The site on this Macrococcus toxin posed a mixed chemical problem. Strands, loops and a stretch of helix placed aromatic rings beside positive charges and small polar groups, so an antibody had to cover greasy surface while still finding partners for the polar atoms it buried.

Target sequence: MPYGLSGLYLGNPNVILIKKKLPYKKSVEVLSEEIGHYFTSAGDITDYKKNAKQEAQARRKGYELIVNFDSLIEAWKFGIHNLYGMAEYFEVSQDFIMKSIDHLKQKYGLVVMHNNYRILLDPLNITQFHEVY

Starting antibody Fv: VH: EVQLQESGPSLVKPSQTLSLTCSVTGDSITSGYWSWIRKFPGNKLEYMGYIFSDGFTDYHPSLKSRISITRDTSKNQHYLQLSSVTTEDTATYYCANQDFDYWGEGTLVTVSA VL: DIVLTQSPATLSVTPGDSVSLSCRASQSVNRFLHWYQQKSHESPRLLIKYASQLASGIPSRFSGSGSGTDFTLSINSVETEDFGMYFCQQQDLLPYTFGGGTKLEIK

Modelled complex:
């Protein structure tokens, strides 16, 4: 099937380039990070900016495209409670999962309430609770 | 392998507090969440509530005013207390792990004068 | 609360027969529907998780299907150890709820 990832082109200088022979998981990670650059650079995006803060913000935004509270809850409800399973579920590396969770901890803290779920971020643990009234 | 075992009195008088212990081996009770379920005469099963890895609890709304689930992590045990019992609380009580693939043997508690 | 309705209440069969048990939810529970077996004087035993996944150690004659509101547990060629009670359970929304059960008994 020709569904393998083939490079995404967004125009110059707003070009996202992906090597044709990258493993699929790595291509997903690269694309999400470059899309993060696109949305955080306010309409004039370059992949080559050397501003450490702006690049860090773009990278962190890319993490949330794949690993966010909604997708974590979905994985958790299917019984996926370990790093290996998360990597398989999200189709990314275990390193990407760890960095994504670290990003969420830094941004939101160690305990988050989301859509009737209590989410602990260190270590990751999720449970539903009643929001009755 | 995870094993759960319920223990406690088999006979409780109306208006008293039902108190049960779940002893867990093969896993830590600070991992995941741990639930209580009861089975009434007539084969009706009711999920009662759980205690979470950080000690957070959540209860079935119909029991919320009478139920307490607590734990002792040094003993790897969690506990069910159900106050103001009536004969309608007569049931076999089970504890179970997060995925409900391990259940205790169950303990019948009869509420009778 | 999500009501799970199991049918039939009792199913009488001869060993070797193939059977299907029904569980219907009052609203969608997606695929968060599980099946348990409970024999006399025993605790429940998980058979099927997430509508169709066979639990560890469960014989392949058991299978599950469905999503949303309509779910089926199938037993291909019933064996004598299969007689007992069967419950479905939803784990989509709290409070988690169980069906009323189907008794599988020898004819």
């Amino acid at each position: 099937m020709p569904y393998g990832l083939s490079g995404l082109y967004l125009g110059n200088p707003n070009v996202i380039l992906i090597k044709k022979k990258l493993p699929y998981k790595k291509s997903v990670e690269v694309l999400s990070e470059e899309i993060g650059h696109y949305f955080t650079s306010a309409g004039d995006i370059t992949d080559y900016k050397k501003n450490a803060k702006q690049e860090a913000q773009a990278r962190r935004k890319g993490y949330e495209l794949i690993v966010n509270f909604d997708s974590l809850i979905e994985a958790w409800k299917f019984g996926i409670h370990n790093l290996y399973g998360m990597a398989e579920y999200f189709e990314v590396s275990q390193d990407f999962i760890m960095k994504s969770i670290d990003h969420l901890k830094q941004k939101y803290g160690l305990v988050v309430m989301h859509n009737n779920y209590r989410i602990l971020l260190d270590p990751l643990n999720i449970t539903q609770f009643h929001e009755v009234y | 392998e995870v094993q759960l075992q319920e223990s406690g009195p088999s006979l409780v008088k109306p208006s008293q507090t039902l108190s049960l212990t779940c002893s867990v081996t093969g896993d830590s009770i600070t991992s995941g969440y741990w639930s209580w379920i009861r089975k009434f005469p007539g084969n009706k099963l009711e999920y009662m509530g759980y205690i979470f890895s950080d000690g957070f609890t959540d209860y079935h709304p119909s029991l919320k005013s009478r139920i307490s689930i607590t734990r002792d992590t040094s003993k790897n045990q969690h506990y069910l207390q159900l106050s103001s019992v009536t004969t309608e609380d007569t049931a076999t009580y089970y504890c179970a792990n997060q995925d409900f693939d391990y259940w205790g043997e169950g303990t019948l508690v009869t509420v009778s004068a | 609360d999500i009501v799970l309705t199991q049918s039939p209440a009792t199913l009488s069969v001869t060993p070797g027969d193939s059977v299907s048990l029904s569980c219907r939810a009052s609203q969608s529970v997606n695929r968060f529907l599980h099946w348990y077996q409970q024999k006399s004087h025993e605790s429940p035993r998980l058979l099927i998780k997430y509508a169709s996944q066979l639990a560890s150690g469960i014989p392949s004659r058991f299978s599950g299907s469905g999503s949303g509101t309509d779910f089926t547990l199938s037993i291909n060629s019933v064996e004598t150890e299969d007689f007992g009670m069967y419950f479905c359970q939803q784990q989509d929304l709290l409070p988690y709820t169980f069906g009323g059960g189907t008794k599988l008994e020898i004819k």

All structures and binding effects here were predicted rather than measured, and may be mistaken. Antibody residues are marked HC (heavy chain) or LC (light chain) and numbered sequentially along each chain; unmarked residues belong to the target.

## Step 1: HC 99 and LC 50

The first step changed HC aspartate 99 to proline and LC tyrosine 50 to tryptophan. HC Asp99, in CDR-H3, grazed His81. LC Tyr50, in CDR-L2, lay against Lys77 and Phe78 and hydrogen-bonded to their backbone and that of Gly79.

The pair was computed to be unfavorable, so the starting antibody remained the working design. The proline made no lasting contact, and the tryptophan kept only the Lys77 hydrogen bond while resting on Phe78 and Gly79. Elsewhere, HC Tyr33 gained contacts, but HC Phe52 lost Arg118 and Leu120, and HC Tyr50 lost its bond to Thr127. The interface may have shifted, though neither substitution could be blamed alone.

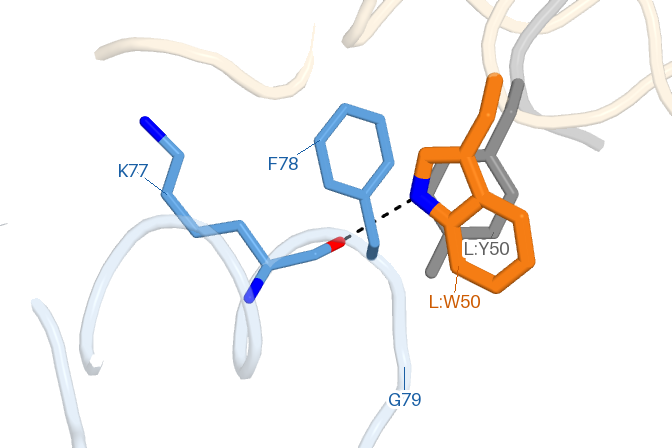
LC tyrosine 50 to tryptophan beside Lys77, Phe78 and Gly79, with the old side chain gray, the new one orange and target residues blue. These views use one predicted model apiece and draw its polar contacts as dashes; the discussion ignores those that don't recur across predictions.

## Step 2: HC 58

HC aspartate 58 to asparagine altered a CDR-H2 residue that touched Phe129 and His130 and hydrogen-bonded to the histidine's side chain and backbone.

This was predicted to diminish binding sharply, and the variant could not be placed reliably on the target. Asparagine is nearly the same size, so the loss probably reflected the missing charge or the exchange of an acceptor oxygen for a donor group.

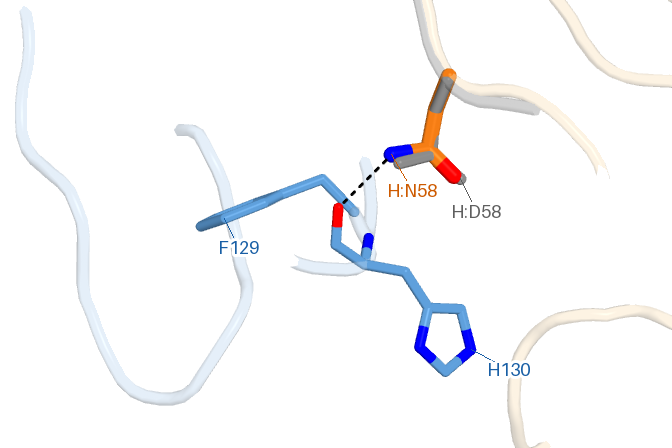
HC aspartate 58 to asparagine, with Phe129 and His130.

## Step 3: LC 50

Next came LC tyrosine 50 to arginine, replacing the ring that bonded to the backbone from Lys77 to Gly79.

The substitution was computed to be favorable and entered the working design. Arginine contacted only Phe78, through packing and a backbone hydrogen bond, while HC Phe56 picked up Met113. The tyrosine's extra bonds were apparently dispensable, although the contacts did not clearly explain the gain.

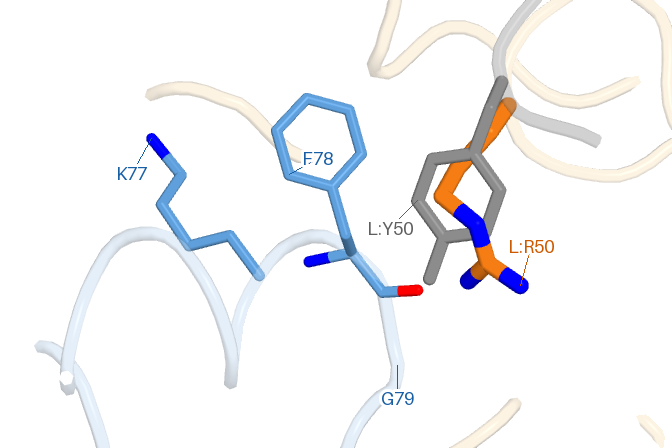
LC tyrosine 50 to arginine, near Lys77, Phe78 and Gly79.

## Step 4: LC 94

In CDR-L3, LC leucine 94 to tyrosine enlarged a side chain lying against Gln128, Phe129 and His130. Its backbone bonded to Gln128.

Predicted binding was about the same, and leucine stayed. Tyrosine reproduced those contacts, but His130 lost its hydrogen bonds with HC Asp58 and HC Tyr59 and its contact with LC Pro95. Any benefit from the ring may have been offset by disturbing these neighbors.

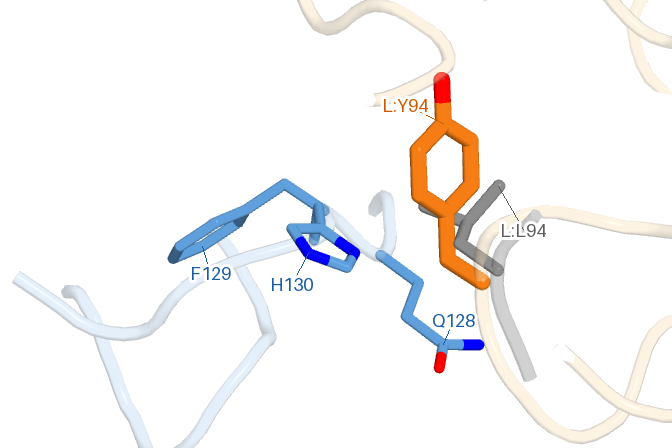
LC leucine 94 to tyrosine, alongside Gln128, Phe129 and His130.

## Step 5: LC 50 and LC 91

This step combined LC arginine 50 to threonine with LC glutamine 91 to leucine. The arginine engaged Phe78; the glutamine, in CDR-L3, had no persistent target contact.

Together they were predicted to boost binding, and both were carried forward. Threonine still touched Phe78, without a hydrogen bond, and leucine just reached Lys77. HC Phe56 lost Met113, but HC Gln98 gained a bond to Trp76 and packing against His81, and HC Asp99 bonded to His81. Better seating of CDR-H3 was a plausible cause, with the credit undivided between the two changes.

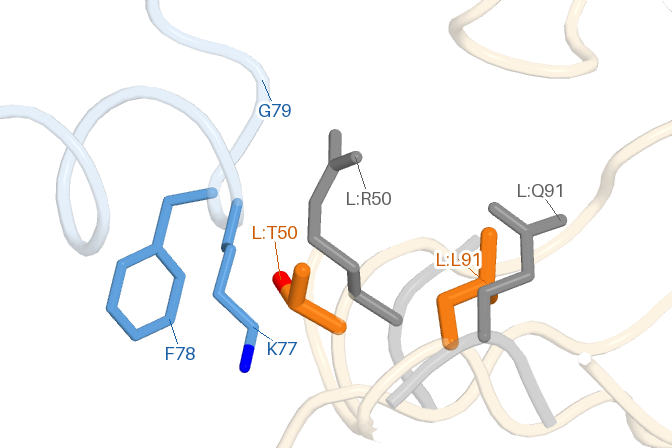
LC arginine 50 to threonine and LC glutamine 91 to leucine, with Lys77, Phe78 and Gly79.

## Step 6: HC 52 and HC 56

Two CDR-H2 rings changed together: HC phenylalanine 52 to leucine and HC phenylalanine 56 to glutamate. The first covered Arg118, Leu120, Asn125, Ile126 and Thr127, and the second lay on Arg118 and Phe129.

The result was computed to be strongly unfavorable, with no trustworthy binding geometry. Losing two flat surfaces against the strands probably cost more than an acid near Arg118 could repay.

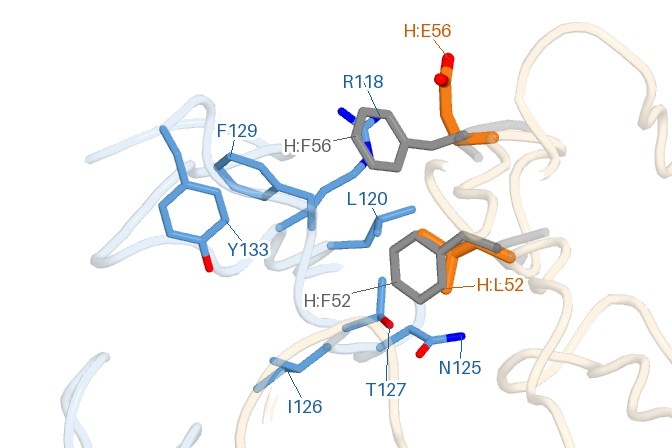
HC phenylalanine 52 to leucine and HC phenylalanine 56 to glutamate, with Arg118, Leu120, Asn125, Ile126, Thr127, Phe129 and Tyr133.

## Step 7: HC 33

HC tyrosine 33 to glutamine replaced a CDR-H1 ring resting on Thr127.

A boost in binding was predicted, and glutamine joined the working design. It hydrogen-bonded to Thr127, while HC Gln98 exchanged its bond to Trp76 for one to Asn125. A flexible amide seemed to suit the threonine's hydroxyl better than a bulky ring did.

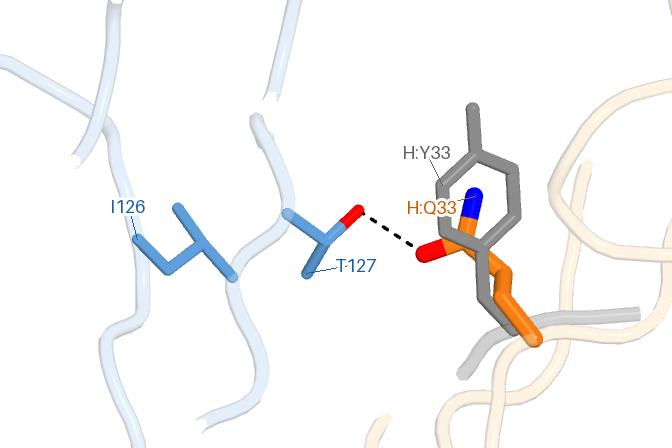
HC tyrosine 33 to glutamine, next to Ile126 and Thr127.

## Step 8: LC 96

LC tyrosine 96 to leucine concerned a CDR-L3 residue that only brushed Gln128.

The computed effect was neutral, so tyrosine was retained. Leucine made no stable target contact, suggesting that the original touch contributed little.

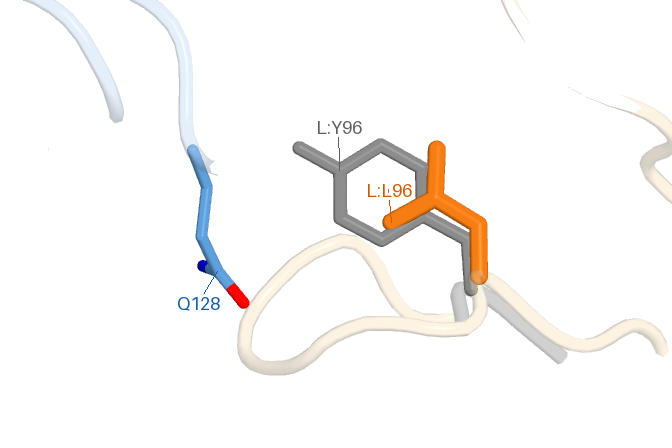
LC tyrosine 96 to leucine, near Gln128.

## Step 9: HC 99

HC aspartate 99 to glutamate lengthened an acid that by then only skimmed Gly79 and His81.

Predicted binding hardly moved, and aspartate remained. Glutamate packed against His81 and hydrogen-bonded to it, but the cost of desolvating and ordering a longer side chain may have cancelled the gain.

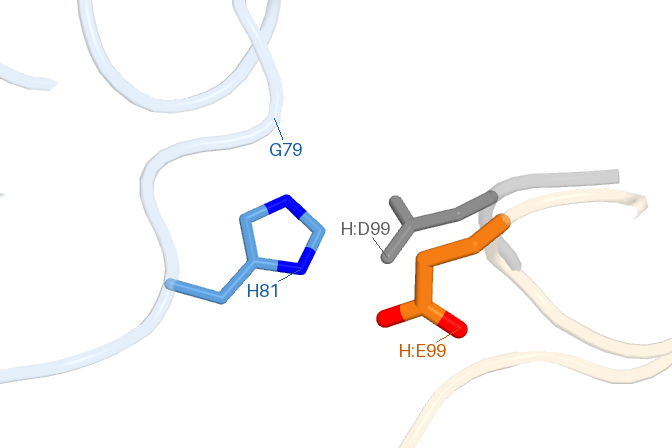
HC aspartate 99 to glutamate, with Gly79 and His81.

## Step 10: HC 52

HC phenylalanine 52 to aspartate put a charge in place of the ring spanning the strands from Arg118 to Thr127.

It was computed to be highly unfavorable and was dropped. Aspartate formed a salt bridge with Arg118 and hydrogen bonds to Asn125 and Thr127, yet left Leu120 and Ile126 untouched. HC Gly32 also lost its bond to Asn125, and HC Gln33 its bond to Thr127. New polar links apparently could not replace broad nonpolar coverage.

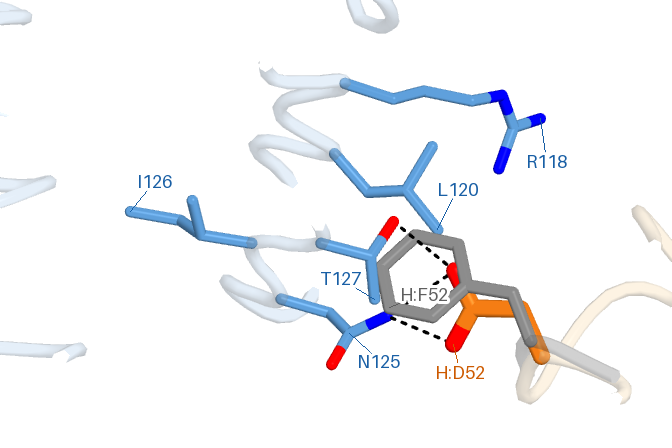
HC phenylalanine 52 to aspartate, facing Arg118, Leu120, Asn125, Ile126 and Thr127.

## Step 11: HC 52 and HC 53

HC phenylalanine 52 to valine was paired with HC serine 53 to glutamate. Beside the ring's patch on the strands, the serine hydrogen-bonded to Asn125.

Binding was predicted to diminish greatly, and neither change was kept. Valine reached only Thr127, glutamate found no steady partner, and HC Gln33 and HC Tyr50 lost their bonds to Thr127. Valine was probably too small, though the glutamate may have shared the blame.

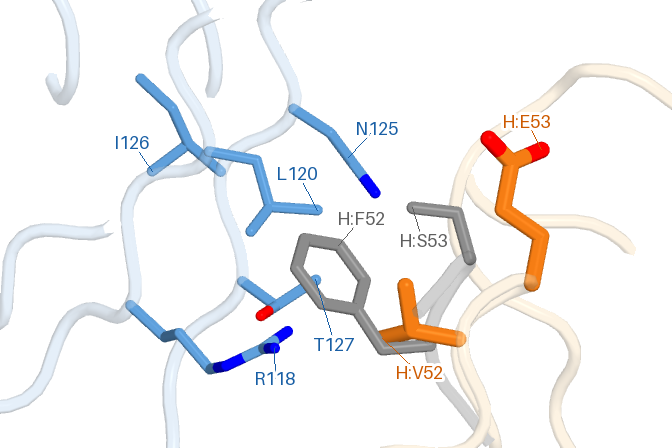
HC phenylalanine 52 to valine and HC serine 53 to glutamate, with Arg118, Leu120, Asn125, Ile126 and Thr127.

## Step 12: LC 91

LC leucine 91 to threonine shortened a side chain in marginal contact with Lys77.

No appreciable change in binding was computed, leaving leucine in place. Threonine made the same glancing contact, so leucine's greasy bulk did not appear essential.

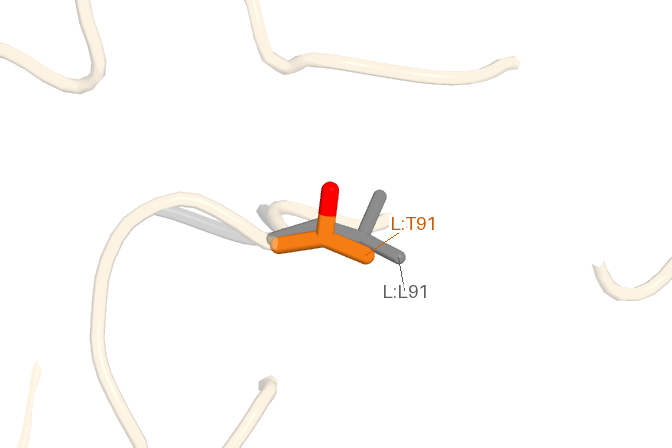
LC leucine 91 to threonine, with no target residue close enough to be drawn.

## Step 13: LC 92

LC aspartate 92 to threonine removed a CDR-L3 salt bridge to Lys77. This residue's backbone also bonded to Lys77 and Gln128.

The prediction was severely diminished binding, without a dependable model of the complex. The charge pair likely anchored this loop, although threonine's branching could also have strained the backbone.

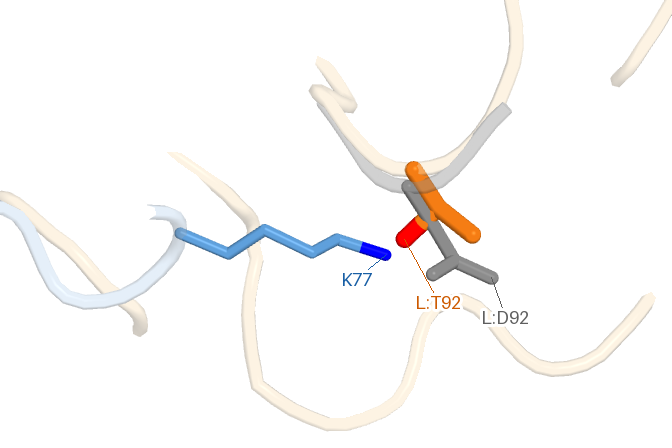
LC aspartate 92 to threonine near Lys77, with the variant laid onto the earlier design's pose.

## Step 14: LC 96

LC tyrosine 96 to phenylalanine took the hydroxyl off the ring that brushed Gln128.

This was computed to make little difference, and tyrosine stayed. Phenylalanine brushed Gln128 too, consistent with a tolerant position.

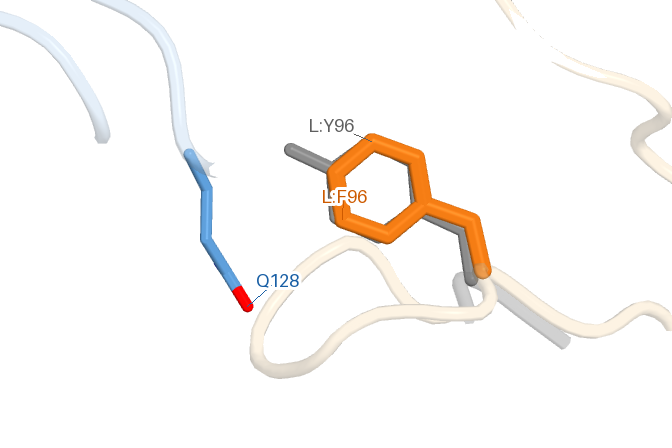
LC tyrosine 96 to phenylalanine, beside Gln128.

## What the target wants

The best design was the one reached in step 7, carrying HC Gln33, LC Thr50 and LC Leu91. It was computed to be far more favorable than the start, with a confidently modelled interface.

Final antibody Fv: VH: EVQLQESGPSLVKPSQTLSLTCSVTGDSITSGQWSWIRKFPGNKLEYMGYIFSDGFTDYHPSLKSRISITRDTSKNQHYLQLSSVTTEDTATYYCANQDFDYWGEGTLVTVSA VL: DIVLTQSPATLSVTPGDSVSLSCRASQSVNRFLHWYQQKSHESPRLLIKTASQLASGIPSRFSGSGSGTDFTLSINSVETEDFGMYFCQQLDLLPYTFGGGTKLEIK

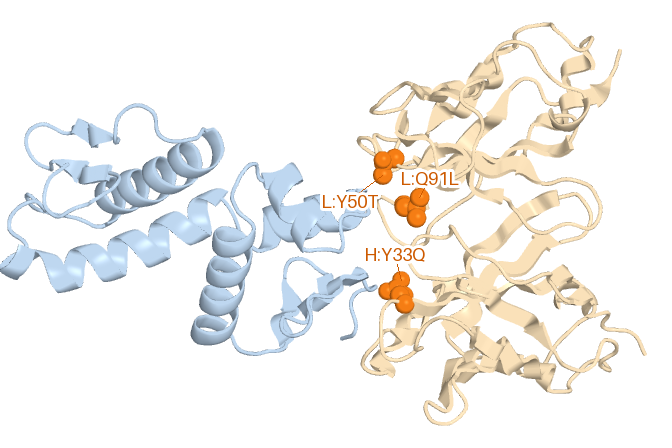
The whole final complex, with the target pale blue, the antibody pale orange and side chains that differ from the start as orange spheres.

The predictions favored an interface carried by CDR-H2 and CDR-L3: an aromatic ring at HC 52 across the strands, aspartate at HC 58 against His130, and aspartate at LC 92 against Lys77. HC Phe56 and the salt bridge from HC Asp54 to Arg118 supported this core in the model, though neither was tested alone.

Around it, the predictions preferred an amide at HC 33 for Thr127 and a residue such as threonine at LC 50 against Phe78, accompanied by leucine or threonine at LC 91. LC 94, LC 96 and HC 99 tolerated the single substitutions tried, without gain. The changes to avoid were neutralizing the acids at HC 58 or LC 92 and trading the HC 52 ring for something smaller or charged, even when that added hydrogen bonds.